# A minibinder series against a Hyphomicrobiales plasmid stabilization protein

The target was a plasmid stabilization system protein from Hyphomicrobiales.

Target sequence: MAVIFAPAAAQDVEEISDYIHAENPAAGRRFIAALRERCSRIADVPHGGVPRPTLWPGLRSFAFHRYVIFYTTDGDEVRVERVLHGARDTQWLLNSTPPCLVGLEHS

Starting minibinder: NREREIIKKELDELLSLVERLEKSIENTPAGKKYAKQFKKLKREIREAKNADDLRRSQISLIIVAMVIAVELGNEDVIKLLKELMERFRKQ

The predicted pose of the binder on its target:
Amino acid sequence: MAVIFAPAAAQDVEEISDYIHAENPAAGRRFIAALRERCSRIADVPHGGVPRPTLWPGLRSFAFHRYVIFYTTDGDEVRVERVLHGARDTQWLLNSTPPCLVGLEHS
Amino acid sequence: NREREIIKKELDELLSLVERLEKSIENTPAGKKYAKQFKKLKREIREAKNADDLRRSQISLIIVAMVIAVELGNEDVIKLLKELMERFRKQ
Repeated sequence: MAVIFAPAAAQDVEEISDYIHAENPAAGRRFIAALRERCSRIADVPHGGVPRPTLWPGLRSFAFHRYVIFYTTDGDEVRVERVLHGARDTQWLLNSTPPCLVGLEHS
Repeated sequence: NREREIIKKELDELLSLVERLEKSIENTPAGKKYAKQFKKLKREIREAKNADDLRRSQISLIIVAMVIAVELGNEDVIKLLKELMERFRKQ
């Protein structure tokens, strides 16, 4: 099973690469390689991310350093939808539904 | 054709929702932080041509809104996120 990057996610990764390379090209290469390797392992454990079903069916996320990787899975395909800088409280994103979203699962 | 008109209308509405989100944080440091993400999202919506493009743009918007809501925790962004979740659930 291959991990597919949506066009928006591919652009997100390219922008991250450019940002880091501007400061330190070797660090940028290492980080992008590590990011891509982490994303490739989604196929091994597609349900390992934190589920976000109240946002979108099949949506999951996990943190990697200061970034949050959002992906969808439908059983046979894993698609990375976005890779966004989460900066502050990424550990909160790792382990739970944000408190502000809990009340939305009803209706 | 009717399908294309429906998709175009939904894309226009989606663009309007992006602009509401952008405006809700424009007076905070997050407004600058996410400016590039809003430009990308608006560009993606303007270039969208079909239902798959619309779906990807909807997913992108709700993801960006969620990230902003988590970072800021402010009521305006959370309220908008709740509206988005409800709107997409009805689709």

All structures and binding outcomes reported here were computed, and none was measured.

## 1. I62Y and M66A

The binder was modified through I62Y and M66A, and its predicted affinity fell sharply. In binder helix 3, Ile62 had rested on target Leu55, and Met66 on target Arg52, Leu55 and Pro98. The variant could not be placed reliably, so the effects of enlarging one side chain and trimming the other remained unresolved. The starting design stayed the running best.

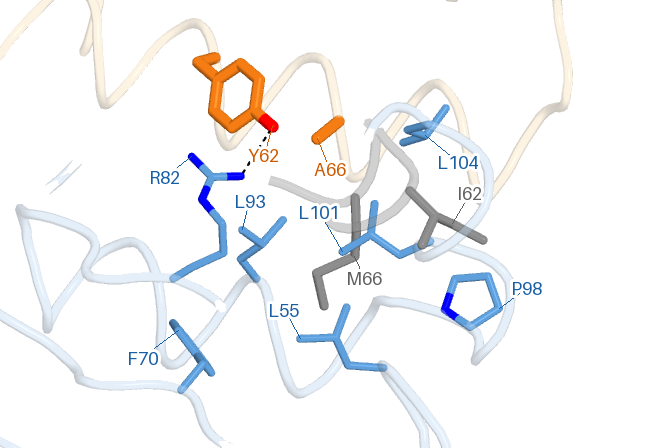
I62Y and M66A near target Leu55, Phe70 and Pro98, with old side chains gray, new ones orange and target residues blue. Throughout, dashed lines are the polar contacts of just the one model drawn; the text follows the consensus of the predictions, so the two can differ.

## 2. Q37Y and K82L

In predicted binding, Q37Y with K82L was a long step backward from the running best. Binder Gln37 (helix 2) had hydrogen-bonded to target Arg82, and binder Lys82 (helix 4) had lain against target Leu104. No dependable binding arrangement emerged. A rigid tyrosine may not reproduce glutamine's hydrogen bond, although K82L could equally have been responsible.

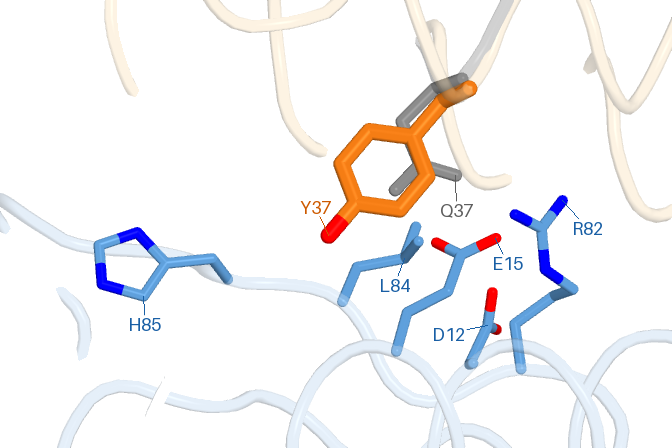
Q37Y, overlaid on the earlier pose, near target Asp12, Arg82 and His85.

## 3. I59V and L81Y

As a result of I59V and L81Y, much predicted affinity was lost. Binder Ile59 (helix 3) had packed against target Trp56 and Glu81, and binder Leu81 (helix 4) against target Leu101. The variant's position was uncertain. Valine may reach too short a distance, or tyrosine may crowd a leucine-sized space.

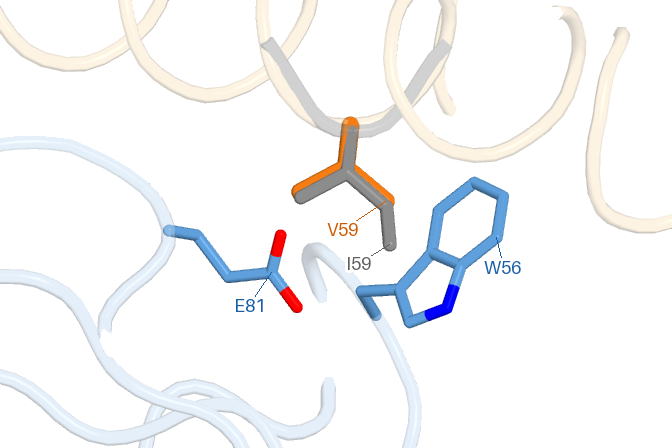
I59V, overlaid on the earlier pose, beside target Trp56 and Glu81.

## 4. E44R and I62S

With E44R and I62S in place, modelled binding was far weaker than for the running best, and no trustworthy pose was found. Binder Glu44 (helix 2) had only grazed target Ala8, whereas binder Ile62 had covered target Leu55. A small, polar serine plausibly left that leucine exposed, though the charge reversal may also have mattered.

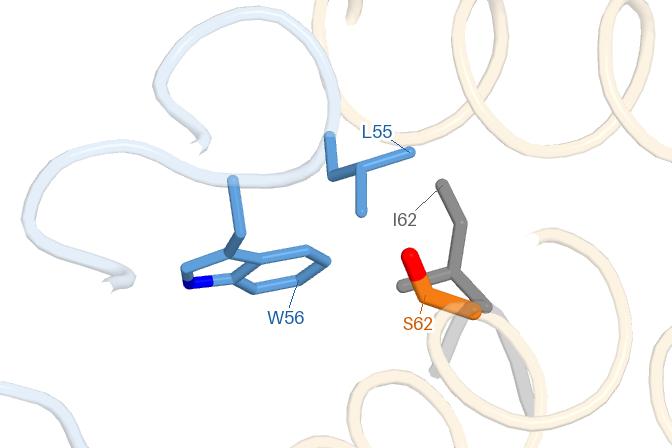
I62S, overlaid on the earlier pose, beside target Leu55 and Trp56.

## 5. E44D and I59R

The computed binding call for E44D with I59R was a heavy loss. Shortening binder Glu44 preserved its charge at a marginal contact, while arginine introduced a charge where binder Ile59 had met target Trp56 and Glu81. Pairing with that glutamate was conceivable, but the variant did not dock convincingly, perhaps because the site needs compact hydrophobic packing.

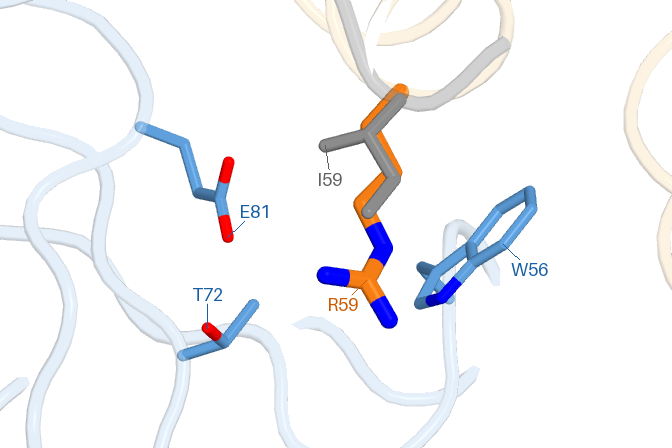
I59R, overlaid on the earlier pose, near target Trp56, Thr72 and Glu81.

## 6. Q37E and V67W

Q37E and V67W were introduced together, and predicted affinity rose. Binder Val67 (helix 3) had touched target Phe70 and Leu84; tryptophan kept both and extended to target Val68, His85, Gly86 and Trp92. Binder Glu37 replaced the hydrogen bond to target Arg82 with a salt bridge, although it lay near the like-charged target Asp12. Binder Ser60 also gained a hydrogen bond to that arginine.

Broader coverage by the indole ring and the new charge pair could both have helped. This variant became the running best.

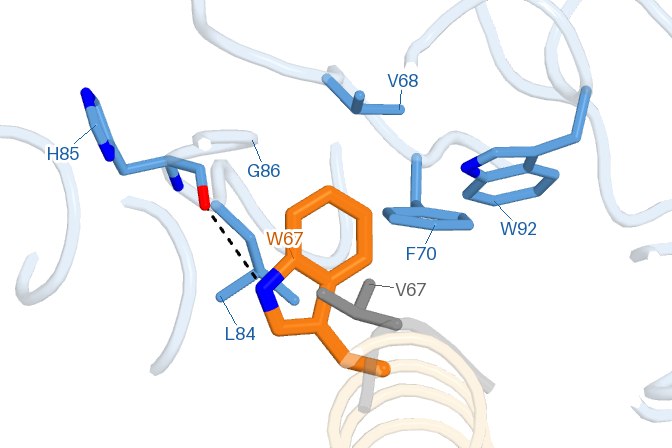
V67W among target Val68, Phe70, Leu84, His85, Gly86 and Trp92.

## 7. E37H and I62L

For expected binding, E37H with I62L was a major setback, and the complex was poorly defined. Histidine removed the charge that binder Glu37 had paired with target Arg82. Leucine kept binder position 62 hydrophobic but moved its branch point, possibly spoiling the fit against target Leu55. Neither effect was isolated.

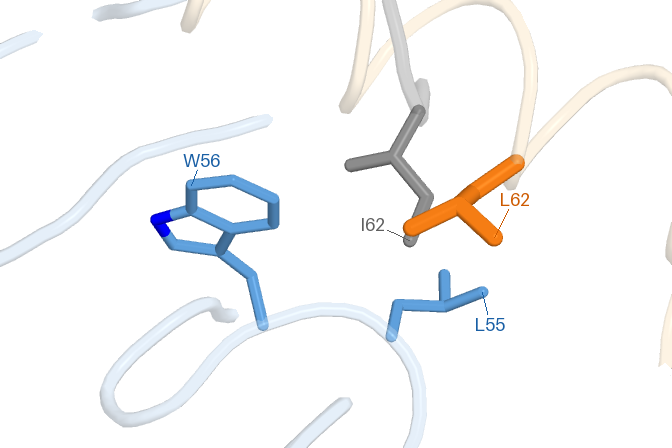
I62L beside target Leu55 and Trp56.

## 8. I59E and I63Y

Following I59E and I63Y, predicted affinity dropped steeply, with no reliable placement of the binder. In binder helix 3, Ile59 had contacted target Trp56 and Glu81, and Ile63 target Leu59, Phe70 and Arg82. The new glutamate may have been repelled by target Glu81, and tyrosine may have been too bulky for the neighbouring site.

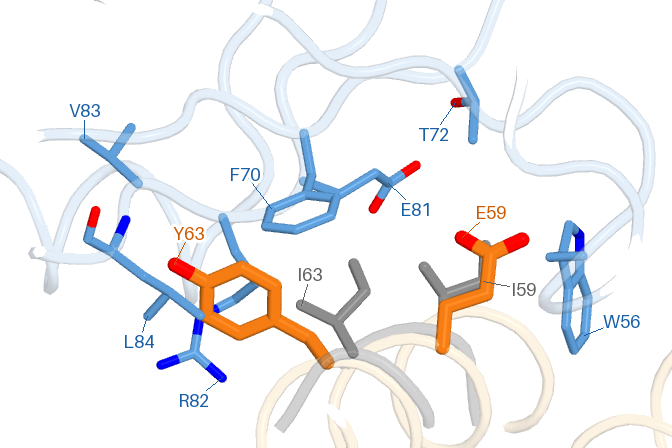
I59E and I63Y, overlaid on the earlier pose, near target Trp56, Phe70, Glu81 and Arg82.

## 9. I59L and S60D

With I59L and S60D, binding was predicted to be much weaker than for the running best. Binder Leu59 retained the contacts with target Trp56 and Glu81 and added target Leu59. Next to it in helix 3, Asp60 gave up serine's hydrogen bond to target Arg82 and sat near target Glu81, against which binder Arg56 no longer packed. Repulsion between the acids is a plausible cause, though leucine's contribution was not tested separately.

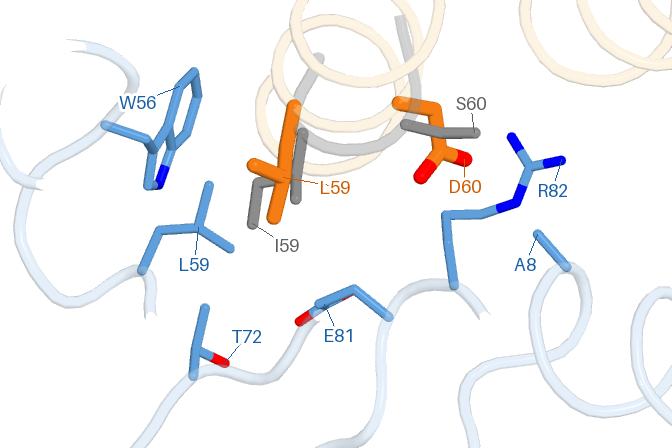
I59L and S60D near target Trp56, Leu59, Glu81 and Arg82.

## 10. E71M and I78F

The predicted verdict on E71M with I78F was a large loss. Binder position 71 (helix 3) traded a glancing contact with target Arg88 for one with target Ala87. Binder Phe78 kept isoleucine's contact with target Cys100 and added target Leu101, while binder Val70 regained target Pro98. These contacts did not explain the decline.

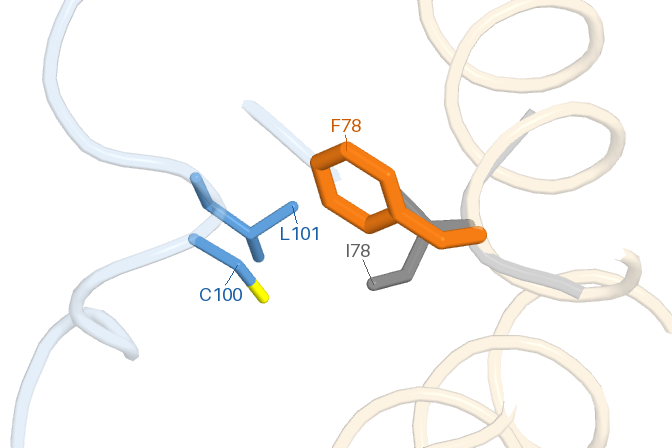
I78F beside target Cys100 and Leu101.

## 11. K40Y and M85K

The binder received K40Y and M85K, and its computed affinity fell greatly. Binder Lys40 (helix 2) had formed salt bridges with target Asp12 and Glu15, and binder Met85 (helix 4) had packed against target Thr54, Leu55 and Leu101. No credible pose remained. Removing a charge from an acidic site and adding one to a largely nonpolar site could each have been costly.

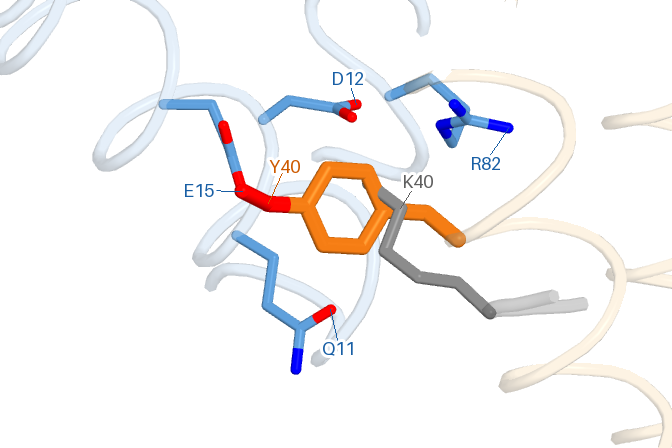
K40Y near target Gln11, Asp12, Glu15 and Arg82.

## 12. I59R and I62V

In modelled binding, I59R with I62V fell far behind the running best, and the binder's location was unresolved. Arginine again replaced the binder isoleucine facing target Trp56, while valine shortened the one facing target Leu55. The result suggested that this target loop prefers the original isoleucines, without showing which mattered more.

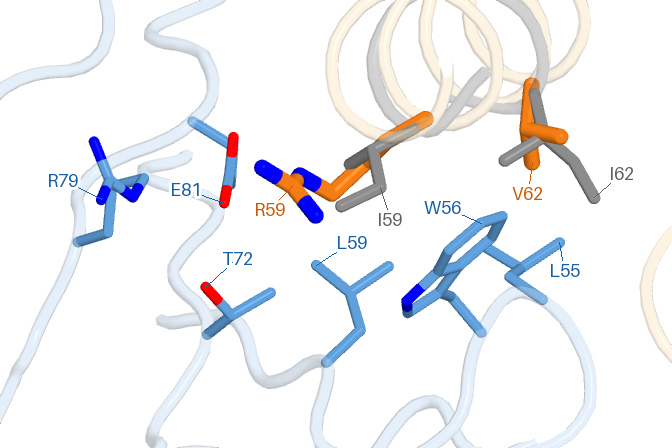
I59R and I62V, overlaid on the earlier pose, near target Leu55, Trp56 and Glu81.

## 13. S60Q and M85S

S60Q and M85S cost a large amount of predicted affinity and left the docking ambiguous. Glutamine may have been too long to preserve binder Ser60's hydrogen bond to target Arg82. Serine at binder position 85 was probably too small to cover target Thr54, Leu55 and Leu101 as methionine had.

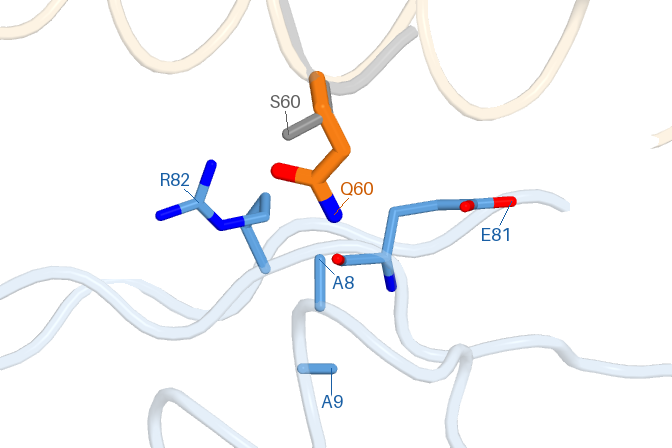
S60Q, overlaid on the earlier pose, near target Glu81 and Arg82.

## 14. R56G and M66A

With R56G and M66A in place, predicted binding was stronger than for the running best. Binder Arg56 (helix 3) had formed a salt bridge with target Glu81 but lay near the like-charged target Arg79; glycine instead made a backbone hydrogen bond to target Arg82. Binder Ala66 kept target Leu55 while relinquishing methionine's contacts with target Phe70, Trp92 and Pro98.

The pose shifted, and binder Glu44 took over from Glu37 in the salt bridge to target Arg82. Removing two long side chains may have let the helix settle more favorably. M66A had also been present in variant 1, so its effect could depend on its partner, or I62Y may have caused that loss. The new variant became the running best.

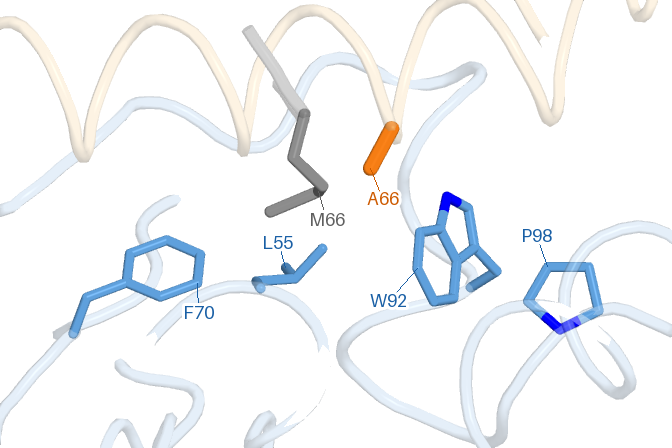
M66A near target Leu55, Phe70, Trp92 and Pro98.

## 15. A66V and Q91L

The modelled binding call for A66V with Q91L was a severe loss. Binder Val66 touched target Trp92 and Pro98 instead of Leu55, and binder Met85 lost target Thr54. At the binder's C-terminus, Gln91 had rested on target Trp56 and Pro57, whereas leucine found no stable partner. Both mutations thus loosened contact with the same target loop, which may account for the result.

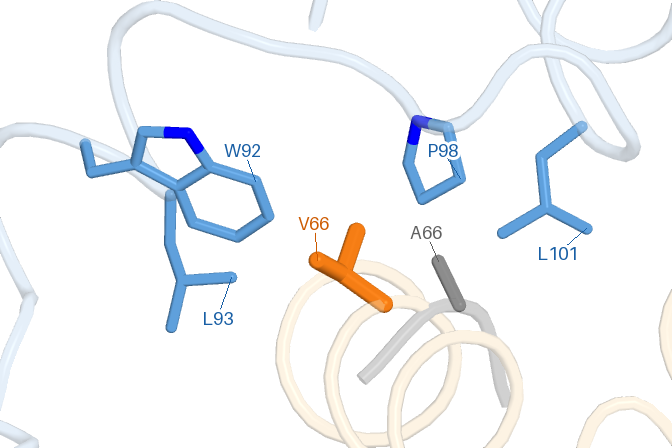
A66V near target Trp92, Leu93, Pro98 and Leu101, with the earlier binder overlaid on the new pose.

## 16. E37H and V70E

The binder was altered through E37H and V70E, and its expected affinity rose. Binder Glu37 no longer had a persistent partner, whereas histidine hydrogen-bonded to the backbone of target His85. Binder Lys33 also gained contact with target Ala87. In helix 3, Glu70 abandoned valine's packing against target Trp92, Pro98, Cys100 and Leu101, suggesting that this packing was dispensable.

Unlike in variant 7, E37H here broke no salt bridge and was not accompanied by I62L. Its hydrogen bond may have helped, but V70E could share the credit. This variant became the running best.

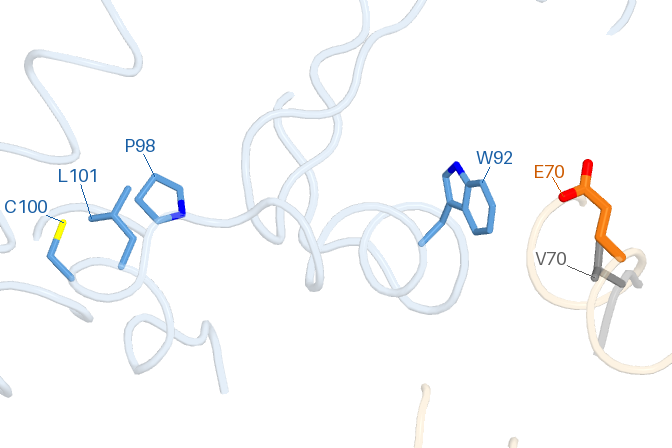
V70E near target Trp92, Pro98, Cys100 and Leu101.

## 17. K40M and M85Y

In predicted binding, K40M with M85Y was a large step back. Binder Met40 packed against target Leu84 but forfeited lysine's salt bridges to target Asp12 and Glu15. Binder Tyr85 touched target Thr54, as methionine had. The lost charge pairing was the likelier cause, consistent with variant 11, although both variants also changed binder position 85.

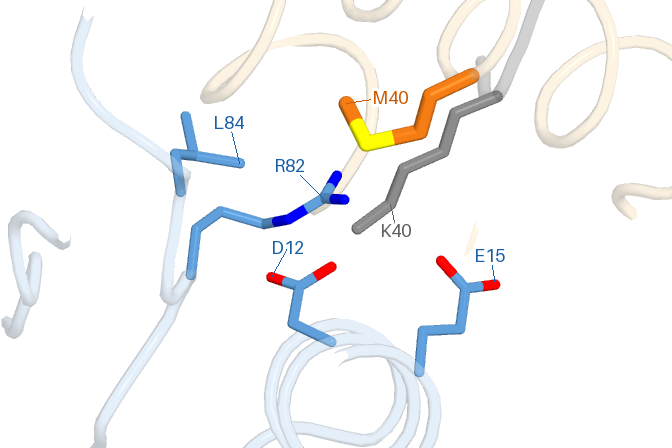
K40M near target Asp12, Glu15, Arg82 and Leu84.

## Final design and target preferences

Variant 16 was the best overall, carrying Q37H, R56G, M66A, V67W and V70E relative to the start. Its modelled interface was confidently placed, and its predicted binding far exceeded that of the starting design.

Final minibinder: NREREIIKKELDELLSLVERLEKSIENTPAGKKYAKHFKKLKREIREAKNADDLRGSQISLIIVAAWIAEELGNEDVIKLLKELMERFRKQ

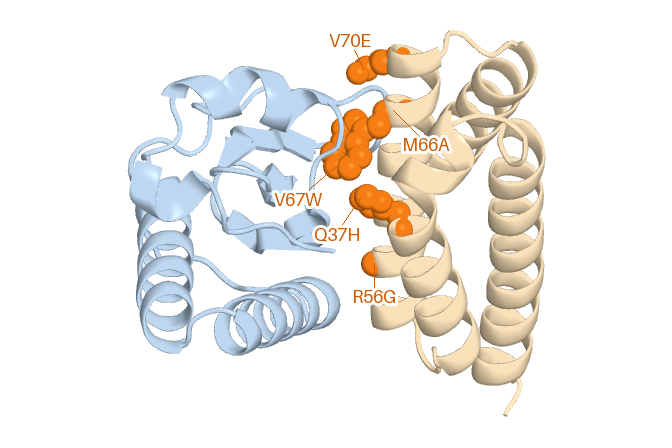
The final complex, with the target pale blue, the binder pale orange and side chains differing from the start as orange spheres.

Because mutations came in pairs, preferences at individual positions remain inferences. The predictions favor a hydrophobic face on binder helix 3: Ile59 and Ile62 against target Trp56 and Leu55, Ile63 against target Phe70 and Leu84, and a large aromatic, Trp67, spanning target Val68, Phe70 and Leu84 through Gly86. Small residues suited binder positions 56 and 66, while binder Met85 and Phe88 covered target Thr54 and Trp56.

Around this core, the predictions favor complementary polar groups: binder Lys40 and Arg43 toward the acidic target helix bearing Asp12 and Glu15, binder Glu44 toward target Arg82, binder Asp52 and Arg55 toward target Arg79 and Glu81, and binder His37 toward the backbone of target His85.

They disfavor replacing binder Ile59 or Ile62, even conservatively, removing the charge of binder Lys40, exchanging binder Met85, or placing an acid beside target Glu81. Extra packing against the target's Trp92 to Leu101 segment did not by itself signal stronger predicted binding.